Side-chain edits in a nanobody against Methyltransferase 1

The target, Methyltransferase 1: MALVEKIQLTDDFSVYANPAAKLEVEFIHKEIFIDKCYDVAPFPDDSFIVDAGGNIGMFTLYMKRKYPQSTILAFEPAPATFSTFQRNMELHNVSGVQAHQCGLGREDASLALTFYPQMPGNSTLYAEDKTNQMKSVDQNHPIAKLMQETHEVQVDVKRLSDFLGEVPNLKRVNLLKVDVEGAEMDVLRGLDDEHWDLIDNVVVELCDSKGDFATAKTLLESKGFAVAVERPDWAPPDLKMYMLIAKRN

The starting nanobody: QVQLVESGGGMVQPGGSLRLSCAASGFTFKLYEMSWVRRAPGKGPEWVSDISRLGSFIWYADSVKGRFTISRDNAKNTLYLQMNSLKPEDTALYYCARVQGPLYHVISHWGQGTQVTVSS

Folding the sequences together gives this model.
């Protein structure tokens, strides 16, 4: 079990994380808490939110701070990262969060995840795509070394609709957040039409390889969403990184 | 508007010391990873050192490790580079740089630089 430390991010906010991953943790905190990249619409106090790619819980903590009465269904496949997610829910005395140690996909499977201990948020089922993305990293900079250590970990993958189908009297999913490092289309294809009808807002972060940007945008539009596209300022020009923000018309 | 203003360069003998400063304005300094980059005569940019926004993560190029110390004062919006045991090969224009993301090291803004010259 990897050691974690409590990292103080502001005067009144801290999280547990692997100390080797502090750089990534500081960056994720800025994106979510400071830049507020997921503040795409106001939601009800009792909103239902899906966190696909929960990491160490930064998105979930943000949403619970903003909507204390919300229900959050969270998914994180990597065992060490999931354990840290749970510890952060305990640290902040968060309730209304149902966390599952699995990835989301179009069908049930057991798959090999490439885990990056020093950059856990970059862990992926699609290592070849990640290797291509890494061509945009200056290999002479020691930050490239943060991605050199890898472990393969077997993880369960399940369909999101199977979890949504078990929620009694589910009326609405106010936000589906998808940040899963290459599995975005798999997550979206794991939803039945009846559950698509319940989803009001979708935010997807994806890197466009194999046409995933156009495919995701088309799929979301076919489900009745208007899709706005943003490019993150941290991505170099040759990296085709997008944030898709889909809202019902 | 983002501004980064370096100072503290000059001429020193080998073995000497200099302390560079970078005054930052026009953005929330404490939210960004910062970097020192140098450009020697006739050469391209060479990364020197990075410091995370909270100071908890610091890296150095092998060529300067043990001799240079990066630090930041988030209350004063200032980045520092303490350079000790200077060598002629440290002669360069030194830039303060704002980094947009950790993995890809995208530099969004640069200062005009401060000259460091190490010669006997």
């Amino acid at each position: 079990m990897a050691l974690v430390e409590k990292i103080q991010l502001t005067d009144d906010f801290s999280v547990y994380a692997n100390p080797a991953a502090k750089l990534e943790v500081e960056f994720i905190h800025k994106e979510i808490f400071i830049d507020k990249c997921y503040d795409v619409a106001p939601f009800p106090d009792d909103s239902f939110i899906v966190d696909a790619g929960g990491n160490i819980g930064m998105f979930t903590l943000y949403m619970k701070r903003k909507y204390p009465q919300s229900t959050i269904l969270a998914f994180e496949p990597a065992p060490a990262t999931f354990s840290t997610f749970q510890r952060n829910m305990e640290l902040h005395n968060v309730s209304g969060v149902q966390a599952h140690q699995c990835g989301l996909g179009r069908e049930d499977a057991s798959l090999a995840l490439t885990f990056y201990p020093q950059m856990p948020g970059n862990s992926t089922l699609y290592a070849e795509d990640k290797t291509n993305q890494m061509k945009s990293v200056d290999q002479n900079h020691p930050i490239a070394k943060l991605m050199q250590e890898t472990h393969e970990v077997q993880v369960d993958v399940k369909r999101l609709s199977d979890f949504l189908g078990e929620v009694p009297n589910l009326k609405r999913v106010n936000l589906l957040k998808v940040d899963v490092e290459g599995a975005e289309m798999d997550v979206l294809r794991g939803l039945d039409d009846e559950h698509w009808d319940l989803i009001d807002n979708v935010v997807v972060e994806l890197c466009d390889s194999k046409g995933d940007f156009a495919t995701a945008k088309t799929l979301l539009e076919s489900k009745g969403f208007a899709v706005a596209v943003e490019r993150p300022d941290w991505a170099p020009p040759d990296l085709k990184m997008y944030m898709l923000i889909a809202k019902r018309n | 508007q983002v501004q980064l203003v370096e100072s503290g360069g000059g001429m020193v003998q080998p073995g000497g010391s200099l302390r560079l400063s970078c005054a930052a304005s026009g953005f929330t300094f404490k939210l960004y990873e910062m970097s020192w980059v140098r450009r020697a005569p006739g050469k391209g940019p060479e990364w020197v050192s990075d410091i995370s926004r909270l100071g908890s993560f610091i890296w150095y190029a092998d060529s300067v490790k043990g001799r240079f110390t990066i630090s930041r004062d988030n209350a004063k919006n200032t980045l520092y580079l303490q350079m000790n045991s200077l060598k002629p090969e440290d002669t360069a224009l030194y830039y303060c740089a704002r980094v947009q993301g950790p993995l890809y090291h995208v530099i969004s803004h640069w200062g005009q630089g401060t000259q460091v010259t190490v010669s006997s």

Residues are numbered sequentially along each chain, without an antibody numbering scheme. Every structure and binding outcome described here is a computed prediction, and none has been measured.

The site is largely helical. One target helix presents hydrophobic L23 and F27 beside polar E26, H29 and K30, and all three of the nanobody's binding loops (CDRs) reach it. Target H141 meets the binder's W47, D50, W59 and H105, while a target loop carrying W234 lies against CDR3. Each variant is compared with the reference, the best design so far, beginning with the starting nanobody.

Variant 1. With L31->D in CDR1, predicted affinity increases. Aspartate rests against target I34 just as leucine does, and binder R53 gains a contact with target K30, while binder L103 loses one with target M147. A negative charge may suit the neighbourhood of that lysine, although no salt bridge is modelled. This variant becomes the reference.

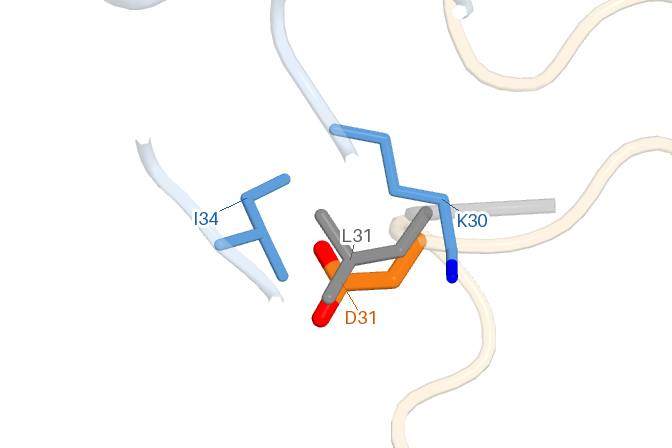
L31->D with target K30 and I34, showing the old side chain in gray, the new one in orange and target residues in blue. In every panel, a dashed line is a polar contact in that particular model; the text follows the consensus of the predictions, so the two can differ.

Variant 2. S56->T in CDR2 leaves predicted affinity about the same. Threonine keeps serine's hydrogen bond to target E26 and also touches target K22, but the backbones of binder R53 and L54 lose their hydrogen bonds to E26. The gain and losses may cancel, and the reference keeps S56.

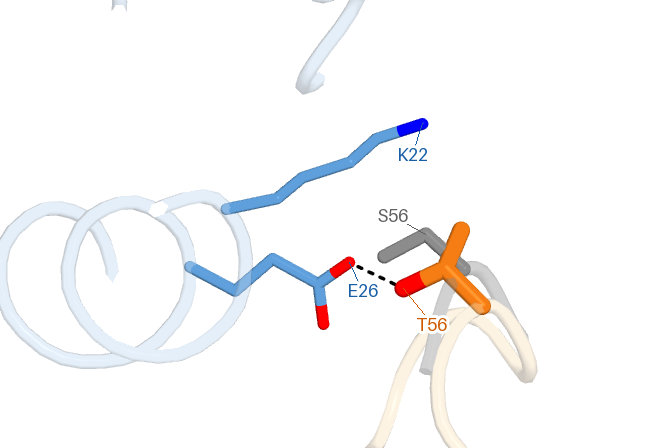
S56->T with target K22 and E26.

Variant 3. Combining L54->W in CDR2 with L103->F in CDR3 gives a far poorer predicted binder. In the reference, L54 lies against target L9 and E26, and L103 sits among target L23, F27 and M119. The variant cannot be placed reliably on the target, so its contacts are unknown. One or both rings may be too bulky, and both leucines stay.

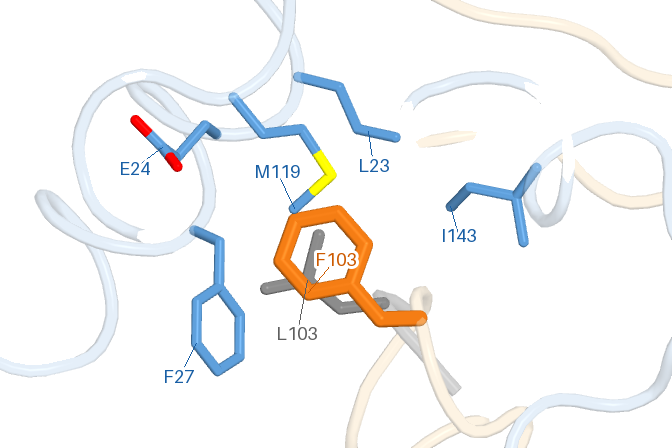
L103->F with target L23, E24, F27, M119 and I143.

Variant 4. With G101->Q in CDR3, the nanobody is predicted to bind better. Glycine only grazes target W234, whereas glutamine reaches both W234 and target F27, plausibly filling space beside their rings. Among the neighbouring changes, binder Q100 trades its hydrogen bond to target D233 for contact with W234, and binder L103 picks up target E24. Q101 is carried forward.

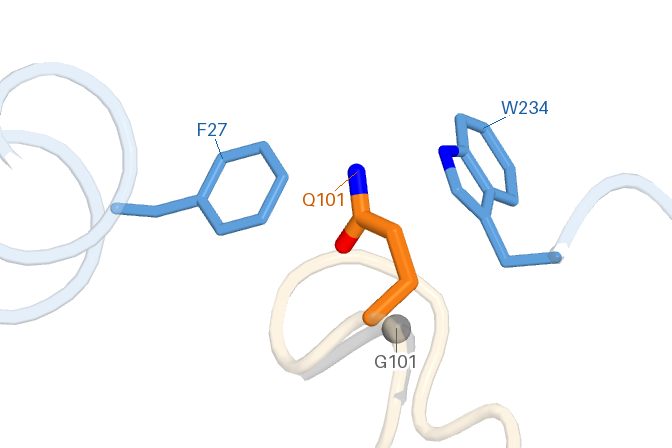
G101->Q with target F27 and W234.

Variant 5. S56->T, now alongside Q101, makes no appreciable difference to predicted affinity. Either side chain hydrogen-bonds to target E26, which suggests that the shared hydroxyl is enough and the added methyl offers little. The reference is unchanged.

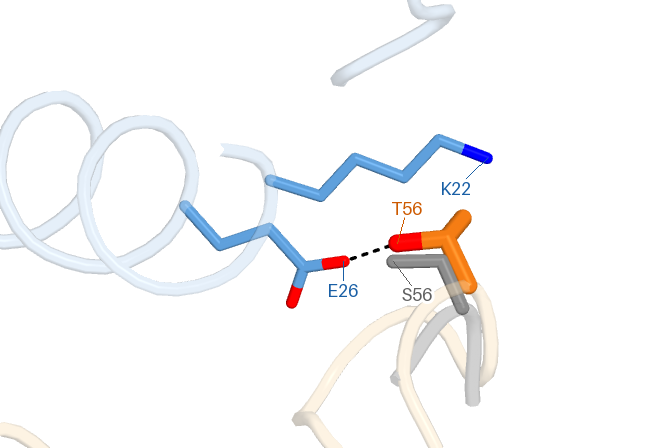
S56->T beside target K22 and E26.

Variant 6. After L103->Y in CDR3, predicted affinity decreases. Tyrosine retains leucine's contacts with target E24, F27 and M119 but loses target L23. A flat ring with a polar tip may fit this mostly hydrophobic patch less well than a branched aliphatic chain. L103 stays.

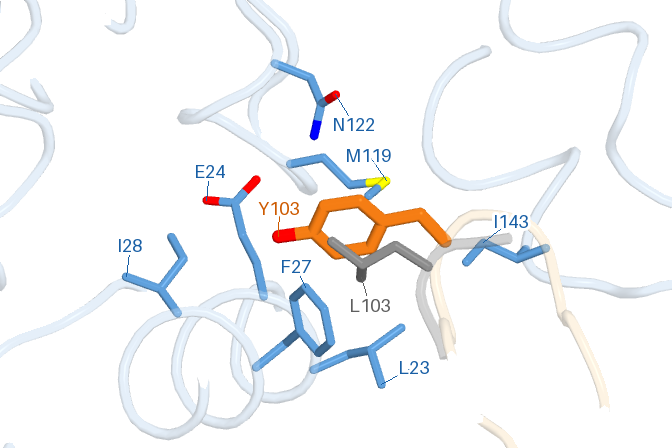
L103->Y with target L23, E24, F27, I28, M119, N122 and I143.

Variant 7. Y32->W in CDR1 and R53->K in CDR2 yield a variant predicted to bind far worse. In the reference, both residues lean on target K30, and R53 also hydrogen-bonds to target H29 and the backbone of target E26. No dependable bound arrangement emerges for the variant. Tryptophan could crowd the helix, or lysine could fail to reproduce arginine's hydrogen bonds, but the effects cannot be separated. Neither edit is kept.

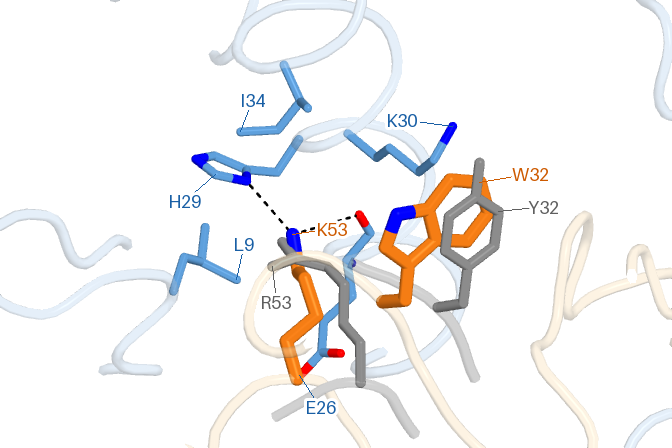
R53->K and Y32->W with target L9, E26, H29, K30 and I34.

Variant 8. R53->N and F57->V, both in CDR2, make a better predicted binder. Phenylalanine touches target L23, while the smaller valine meets both L23 and target K22. Asparagine gives up arginine's hydrogen bonds and its contact with target K30, and only brushes target E26. Improved packing at position 57 may outweigh those losses, though this comparison alone cannot credit either edit. Both enter the reference.

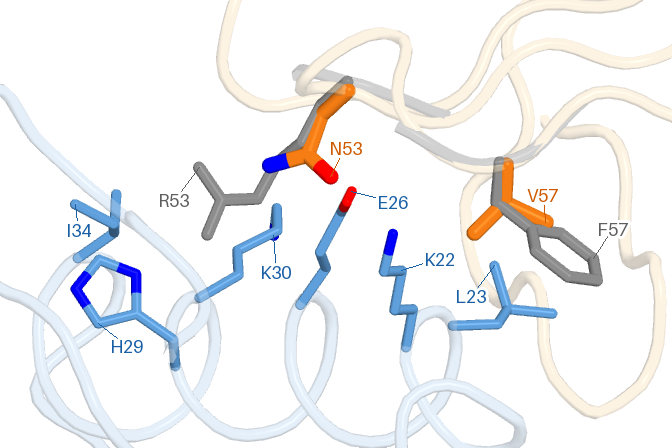
R53->N and F57->V with target K22, L23, E26, H29, K30 and I34.

Variant 9. L103->W in CDR3 decreases predicted affinity. Tryptophan reaches target I143 but, like tyrosine, loses target L23. Elsewhere, binder N53 gains a backbone hydrogen bond to target E26, while binder D31 and V106 part from target I34 and W234, respectively. The large ring may shift how the nanobody sits. The reference keeps leucine.

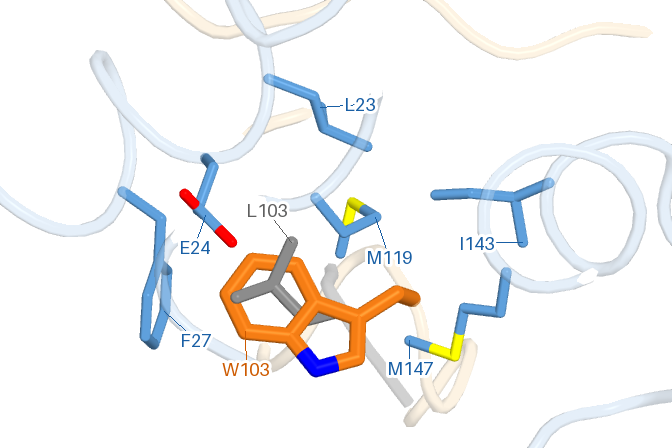
L103->W with target L23, E24, F27, M119, I143 and M147.

Variant 10. With H105->F in CDR3, the nanobody is predicted to bind about as well as before. Histidine both rests against target H141 and hydrogen-bonds to it, whereas phenylalanine keeps only the packing. An aromatic ring seems able to serve here without the hydrogen bond. H105 remains.

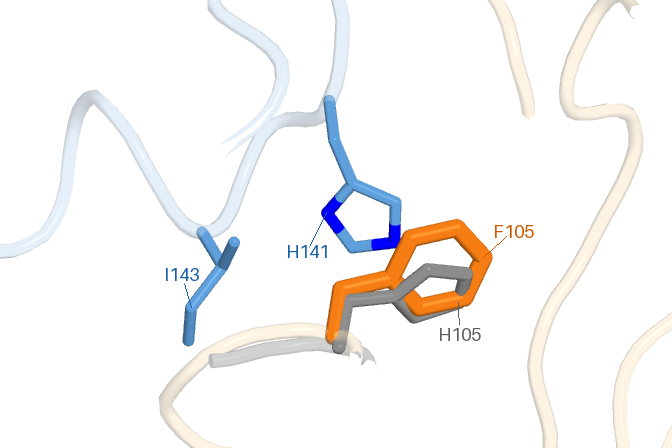
H105->F with target H141 and I143.

Variant 11. When Y32->V in CDR1 accompanies V106->Y in CDR3, predicted affinity decreases sharply. Position 32 loses target K30 and finds no stable partner. Tyrosine at 106 keeps target W234 and spreads onto target A235, P236 and P237, so broader contact is no guarantee of improvement. The cost could come from removing the Y32 ring, crowding the target loop, or both. Neither edit is retained.

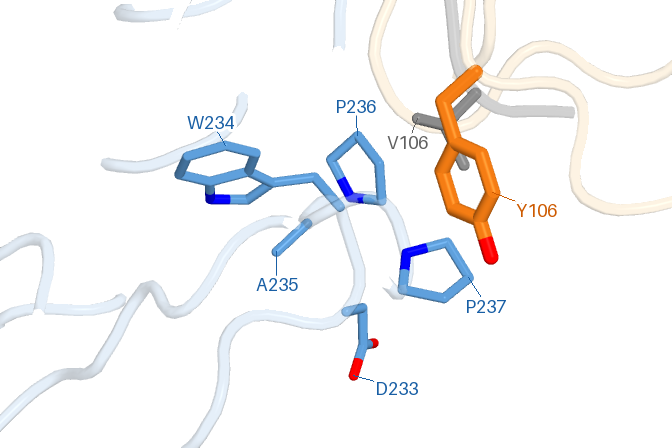
V106->Y with target D233, W234, A235, P236 and P237.

Variant 12. H105->T in CDR3 produces a poorer predicted binder. Threonine still touches target H141, but its hydrogen bond goes to the backbone of target D138, and binder L103 loses target F27. Since phenylalanine also lacks the bond to H141 and is tolerated, the missing ring is the likelier cause. The reference keeps histidine.

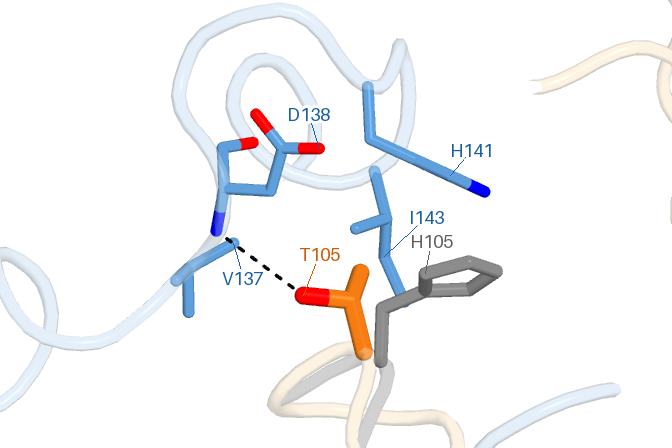
H105->T with target V137, D138, H141 and I143.

Variant 13. N53->R in CDR2 increases predicted affinity. Where asparagine scarcely reaches target E26, arginine hydrogen-bonds to that residue's backbone and to target H29, and lies against target K30. Its length and guanidinium group probably make this possible, and the edit joins the reference. The design now differs from variant 4 only by F57->V, so the gain in variant 8 can be attributed to valine.

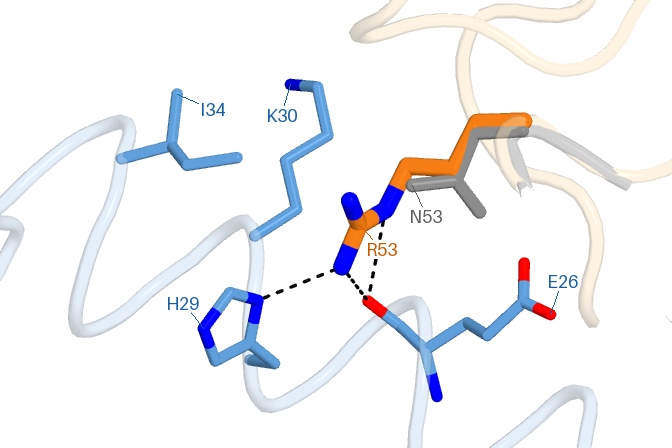
N53->R with target E26, H29, K30 and I34.

Variant 14. A nanobody carrying D31->Y in CDR1 and P102->F in CDR3 is predicted to bind far worse. Position 31 still touches target I34. Phenylalanine keeps proline's contacts with target L23 and F27 and adds target E24, M119 and I143, while binder L103 leaves L23 and E24 for target M134, V137 and I143. Binder R53 also loses target K30. Displacement of L103, loss of proline's rigidity or removal of the charge at 31 could each contribute. The reference stands.

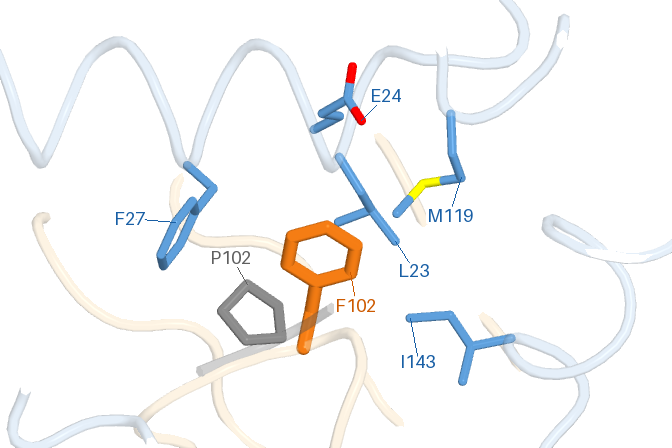
P102->F with target L23, E24, F27, M119 and I143.

Variant 15. With R53->S in CDR2, predicted affinity decreases. Serine hydrogen-bonds to target E26 but loses target H29 and K30, and binder L103 slips from target F27. Like asparagine, it appears too short to span this part of the helix. R53 stays.

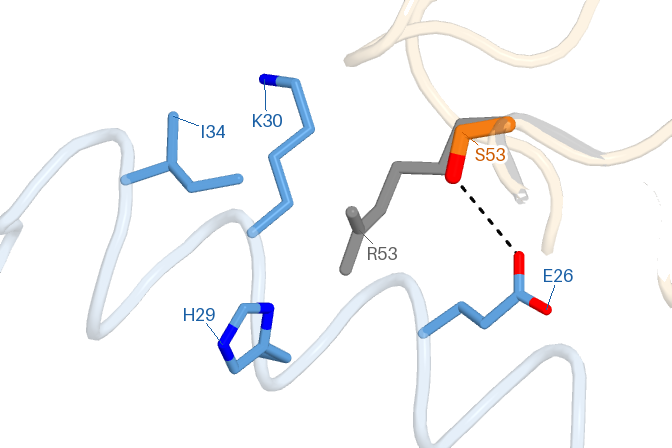
R53->S with target E26, H29, K30 and I34.

The best design overall is variant 13, which carries L31->D, F57->V and G101->Q and is predicted to bind far better than the starting nanobody.

Its sequence: QVQLVESGGGMVQPGGSLRLSCAASGFTFKDYEMSWVRRAPGKGPEWVSDISRLGSVIWYADSVKGRFTISRDNAKNTLYLQMNSLKPEDTALYYCARVQQPLYHVISHWGQGTQVTVSS

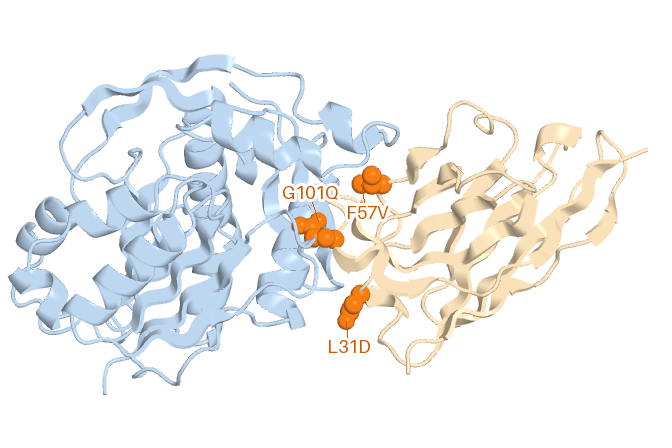
The final complex, with the target in pale blue, the binder in pale orange and side chains that differ from the start as orange spheres.

Along the target helix, the predictions favor a binder with aspartate at 31 beside target I34, arginine at 53 spanning target E26, H29 and K30, and compact valine at 57 against target K22 and L23. Serine or threonine at 56 can supply a hydroxyl to target E26. In CDR3, they favor glutamine at 101 against target F27 and W234, leucine at 103 in the patch around target L23 and M119, and a ring at 105 against target H141. Binder W47, D50, W59 and Y104 also carry the modelled interface, though no variant tests them.

The predictions argue against short side chains at 53, aromatic ones at 103 and threonine at 105. They also suggest keeping binder Y32, L54, P102 and V106, with less certainty because these change only in paired edits. Each of the largest predicted losses includes a bigger aromatic side chain at a position already touching the target, so added bulk looks most promising where there is room for it, as at the former G101.